Engineer: The target is a Bacteroidota protein annotated as "polyketide cyclase / dehydrase and lipid transport".

Target sequence: MAERSKCLAGIKMTTYESQIKSINASAEAIFNNLSDLEKLRPVVEQVHDDRIKDINITSDSIYCTIDPIGEIGVKMIETEAFKTIKFASEKSPIEFNMWIQLVEKSENDTRMKLTIKADVPLMFKMMLSEPLSKGIDILAENLSKLPY

Starting minibinder: SSPSEEMEALQARFKALLVAAGYPSNMMDELEKMDEKEALAKIKEMLKTPEIREVYDEMLKHYVRHHFGGLFGFHFVFGDALAN

Backbone model:
């Protein structure tokens, strides 16, 4: 029995979903752009924040060092063509999964939703839920505005 | 001291403050047995005591710094910088 985490009162799996975004593109176009993270390099290169260092982007991963957190990364671990892209945290103190879900309504109309599932200690859930929900909505909004 | 030692010290201080405020010594165990809604309401009540809230805030900062990284931690820290 693992007893080290009892001091924080029950860790519970918590799911946070973004609002659904409508994108004027096919699911194939969106999937091809989001399943190759190298295509996000121009957007990432426009970020001017001195706290972000050592950015390393590959086709399936993004890693960086962020003061004061340290090293953070995500890696693509699973895809279902034109429907789902799943990421997992890497080099992070907390393990989480995130996935992008796409439902094509027509060639120029696709619905997108982001989901994050993470263990959040009950003790901190009240304070973390709003920032996490806002963060995933902001990410979904920014991804929905990319040129597809 | 190490990050795990710092958190253990904060947790011990938090527990002591709860007991001093009149909560049962097994309060954390009781919270784990409660329905989530009830537990969150109880935590909110506990945080009305300033000394308890102060240590809670330190525990939260420590937790976010050392445990809640990745994409959400990135946005929590850099939300405005990535909103183009």

Analyst: Every structure and change in binding here is predicted, not measured.

Engineer: How does F to L at binder position 72 affect binding?

Analyst: Predicted binding is essentially unaltered. F72, in the binder's fourth helix, rests against target L132, whereas the smaller leucine finds no lasting partner. Binder H75 also loses target L139. New contacts may compensate: binder E32 hydrogen-bonds to the backbone of target G10, and binder A39 meets target L122. The starting design remains the reference.

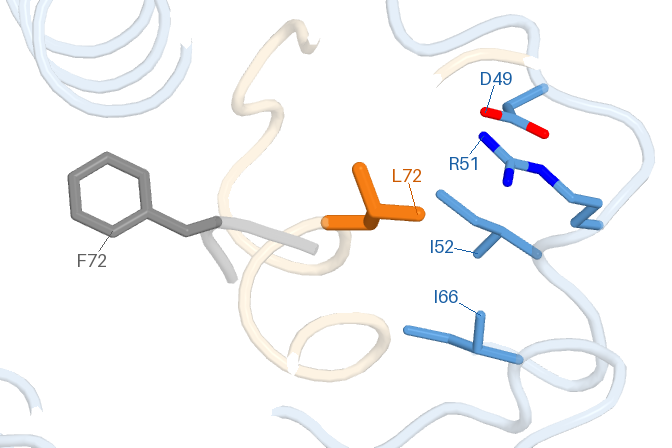
F to L at position 72, with the old binder overlaid on the new pose: old side chain gray, new orange, and target D49, R51, I52 and I66 blue. Dashes in these pictures mark polar contacts in a single prediction; the text counts only contacts that most of the models share.

Engineer: Is binding impaired by F to M at position 76?

Analyst: No, it is predicted to be preserved, and the reference stands. This fourth-helix phenylalanine only grazes target P131 and methionine makes no stable contact, so there seems little to lose.

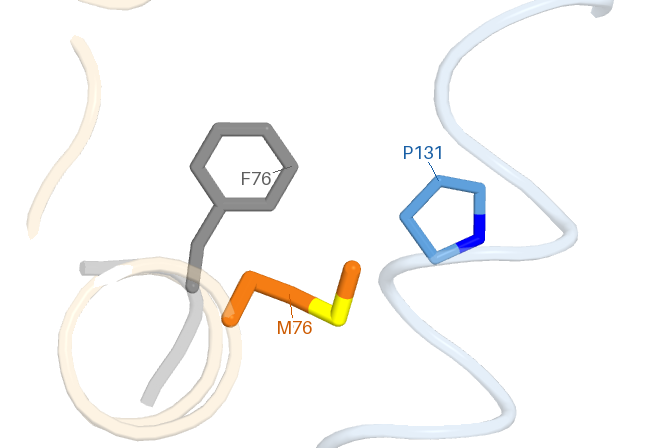
F to M at position 76, with target P131.

Engineer: If we introduce F to R at position 78, should we expect improvement?

Analyst: No, expect a decline, so F78 stays. It has no consistent target contact from its place in the fourth helix, and the arginine mutant cannot be positioned reliably on the target. A charge may be unwelcome near hydrophobic residues, but the contacts cannot establish that.

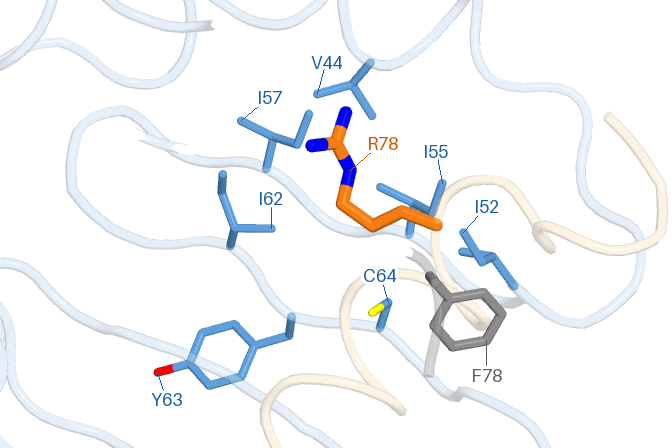
F to R at position 78, overlaid on the earlier pose, with target V44, I52, I55, I57, I62, Y63 and C64.

Engineer: Characterise the effect of L to Q at position 40.

Analyst: Modelled binding is about the same, so the mutation is left out. Both residues lie against target L122 from the third helix, and glutamine adds a hydrogen bond to its backbone. Binder A39 and F78 gain target L122 and L139 respectively. The cost of stripping water from the amide may offset these gains.

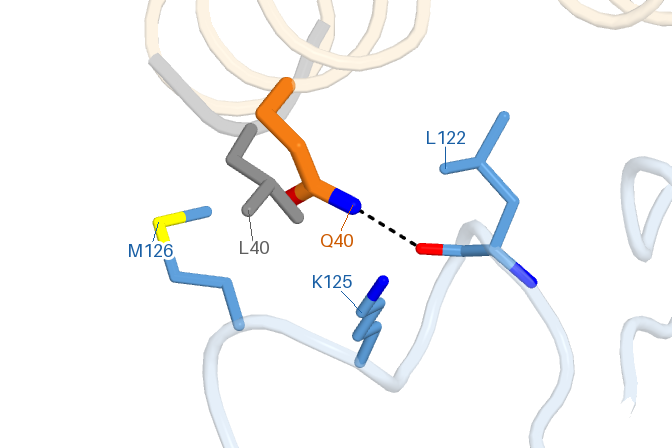
L to Q at position 40, with target L122, K125 and M126.

Engineer: Does F to W at position 74 impair binding?

Analyst: No, predicted binding holds, with no change of reference. F74, in the fourth helix, only brushes target I66, and tryptophan settles on no partner. The pose shifts and binder F72 loses target L132, so the larger ring appears to add no grip.

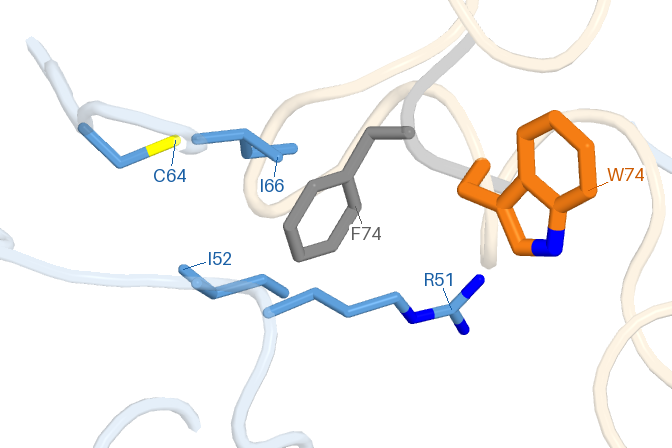
F to W at position 74, with target R51, I52, C64 and I66.

Engineer: Should we expect a better binder from H to Q at position 67?

Analyst: Yes, improvement is expected, and this mutant becomes the reference. The fourth-helix histidine sits against target I94, while glutamine meets neighbouring P93. A flexible amide may fit this target loop better than a ring, though the exchange of contacts alone does not explain the gain.

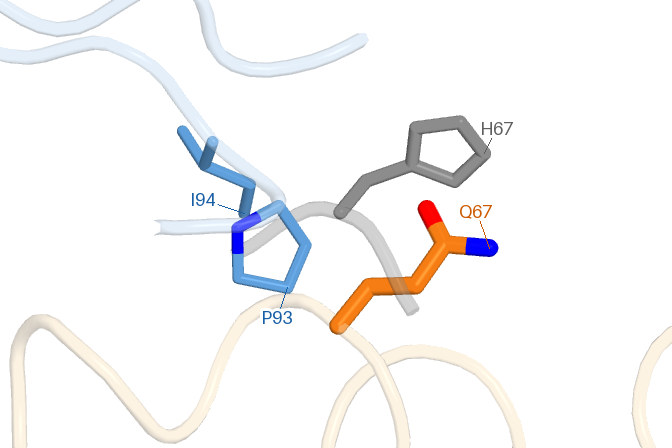
H to Q at position 67, with target P93 and I94.

Engineer: What does A to I at position 81 do to the new reference?

Analyst: Computed binding hardly changes, so alanine stays. Near the end of the fourth helix, it skims target V43, Q46 and V47, while isoleucine skims target P131 instead. The added bulk finds no snug seat.

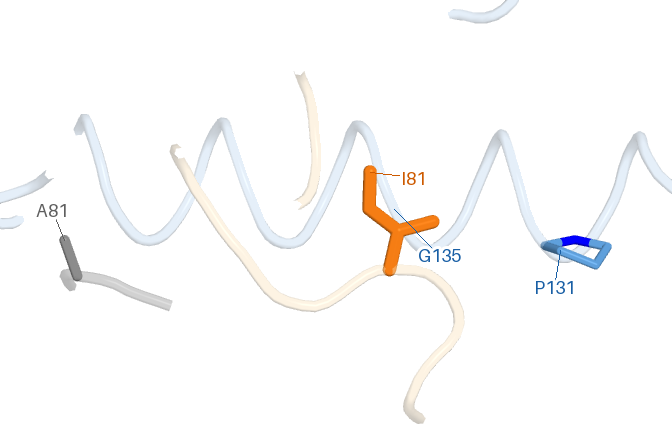
A to I at position 81, with the old binder overlaid on the new pose beside target P131 and G135.

Engineer: Is binding impaired by H to L at position 75?

Analyst: Not at all; it is predicted to be enhanced. Histidine makes only glancing contact with target G135, I138 and L139, whereas leucine nestles against target I116, G135 and L139. Along the same helix, binder F68, F72 and F74 gain target V120, L128 and I72 respectively, although binder R65 and Q67 lose target P68 and P93. A nonpolar side chain probably seats the helix better on this hydrophobic surface. L75 joins Q67 in the reference.

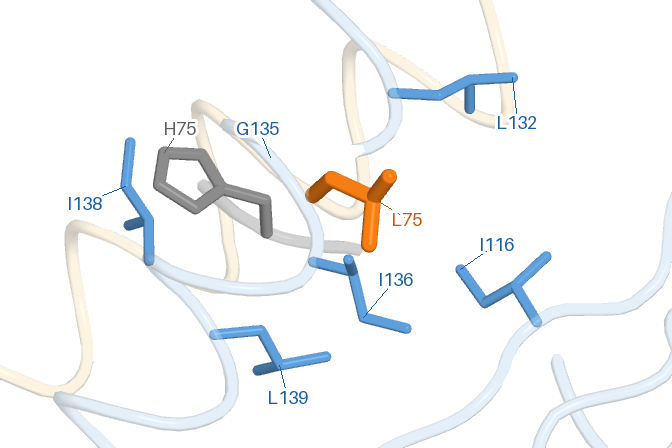
H to L at position 75, with target I116, L132, G135, I136, I138 and L139.

Engineer: If we introduce V to I at position 64, should the binder improve?

Analyst: No, expect no meaningful change. Isoleucine's extra carbon turns a marginal contact between the fourth helix and target L128 into a firm one, but that apparently adds little. The reference keeps valine.

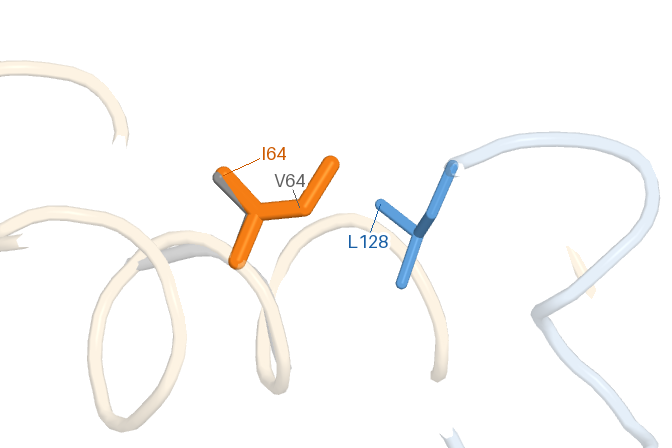
V to I at position 64, with target L128.

Engineer: Describe the effect of Q to M at position 11.

Analyst: Predicted binding stays level, and the reference is unchanged. Neither residue holds a target contact from this first-helix site, which probably explains the indifference.

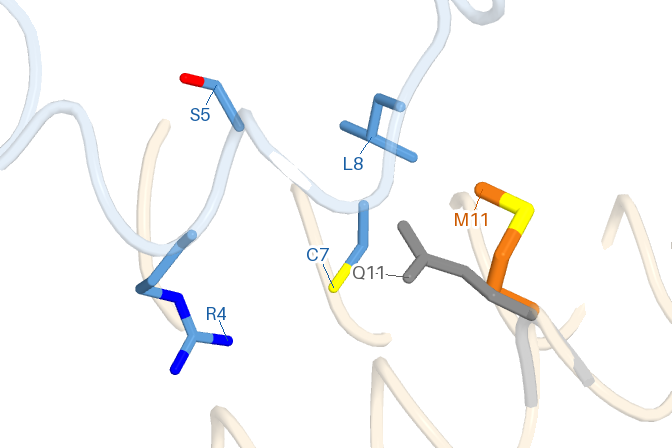
Q to M at position 11, with target R4, S5, C7 and L8.

Engineer: Does E to Y at position 36 impair binding?

Analyst: Yes, it is predicted to, so E36 stays. This third-helix glutamate forms a salt bridge with target K125. Tyrosine lies against target L122 and K125 but has no negative charge, and binder L40 loses target L122. The ring seems a poor trade for the charge pair and that neighbouring contact.

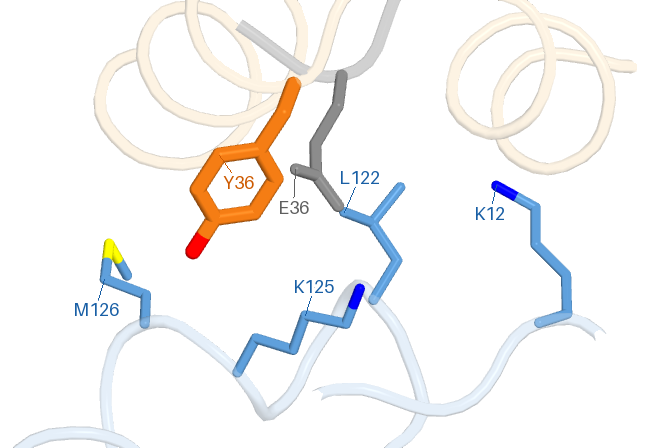
E to Y at position 36, with target K12, L122, K125 and M126.

Engineer: Should we expect improvement from F to Y at position 74?

Analyst: No, expect weaker binding. F74 now sits against target I72, V74 and M98. Tyrosine keeps target V74, meets I62 and C64, and hydrogen-bonds to the I62 backbone. Binder L75, F76 and V77 lose target L139, P131 and I66 respectively, while binder V77 gains target D49 and binder L82 gains target V43 and L146. Accommodating the hydroxyl may pull the helix out of a better fit. The reference keeps phenylalanine.

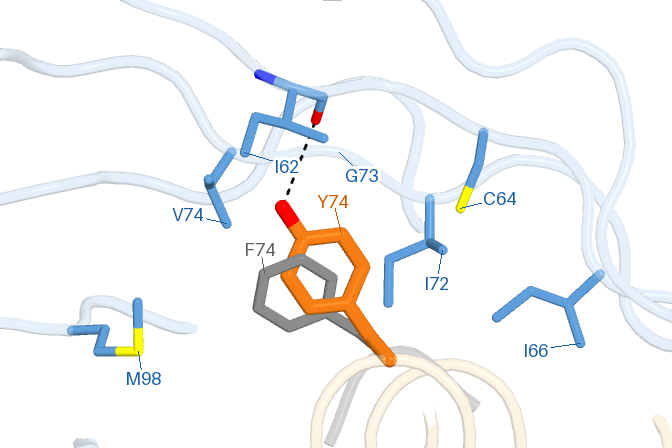
F to Y at position 74, with target I62, C64, I66, I72, G73, V74 and M98.

Engineer: How does D to N at position 80 affect binding?

Analyst: Predicted binding improves, and N80 joins Q67 and L75 in the reference. Both residues, late in the fourth helix, only graze target I138 and N142, so the contacts do not explain it. Removing a charge beside a hydrophobic interface may help.

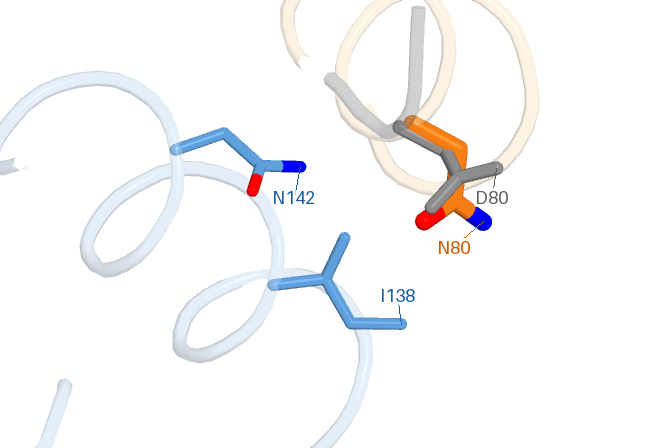
D to N at position 80, with target I138 and N142.

Engineer: Is binding impaired by L to I at position 75?

Analyst: Yes, modelled binding suffers, so leucine stays. Isoleucine retains target I116, G135 and I136 but misses L139. Binder F74 also loses target M98, and binder F76 loses target K134 and I138. Shape seems to matter as well as hydrophobicity: isoleucine branches closer to the backbone, which may spoil the fit.

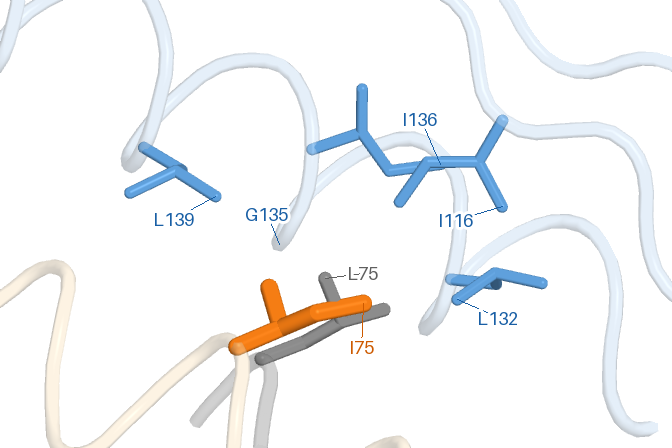
L to I at position 75, with target I116, L132, G135, I136 and L139.

Engineer: If we introduce E to K at position 32, should we expect a gain?

Analyst: No, expect much the same binding, so the reference stands. This second-helix glutamate scarcely reaches target K6 and lysine has no steady partner, suggesting the site is too peripheral for charge to matter much.

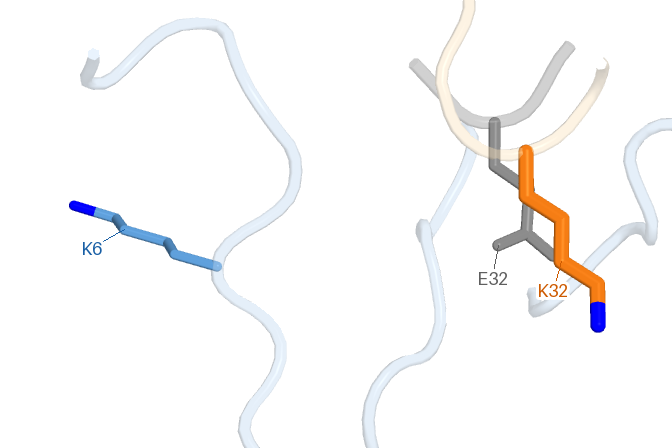
E to K at position 32, with target K6.

Engineer: Characterise the effect of F to M at position 68.

Analyst: Computed binding is effectively unaltered, and F68 stays. Both fourth-helix residues contact target I94, L128 and L132, so a flexible hydrophobic chain apparently substitutes for the ring.

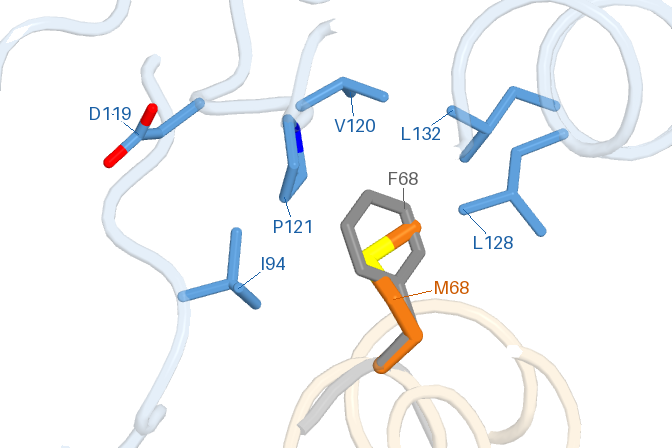
F to M at position 68, with target I94, D119, V120, P121, L128 and L132.

Engineer: Which design is best overall?

Analyst: The one combining H to Q at position 67, H to L at position 75 and D to N at position 80. It is predicted to be far better than the start, with a confidently modelled interface.

Final sequence: SSPSEEMEALQARFKALLVAAGYPSNMMDELEKMDEKEALAKIKEMLKTPEIREVYDEMLKHYVRHQFGGLFGFLFVFGNALAN

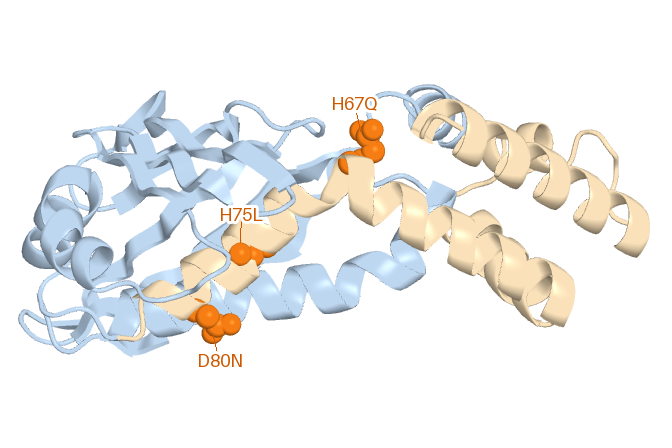
The final complex, target pale blue and binder pale orange, with side chains that differ from the start as orange spheres.

Engineer: What does this target want from a binder?

Analyst: The predictions favour a long helix rich in hydrophobic side chains. The clearest preferences are leucine at binder position 75, against target I116, G135, I136 and L139, and phenylalanine over tyrosine at 74, against target C64, V74 and M98. Binder F78 ends up against target V44, I55, I62 and C64. Binder F68, L71 and F72 gather around target L132, with methionine also acceptable at 68.

A second patch, target L122 to L128, is covered by binder residues including L40, I43, Y56, L60 and Y63, most of them untested, with an acidic residue at 36 pairing with target K125. At the margins, the predictions favour neutral amides at binder positions 67 and 80.

They disfavour arginine at 78, tyrosine at 36 or 74, and histidine or isoleucine at 75. Extra bulk or a new hydrogen bond does not by itself improve predicted binding, so judge each mutation by what happens to its neighbours too.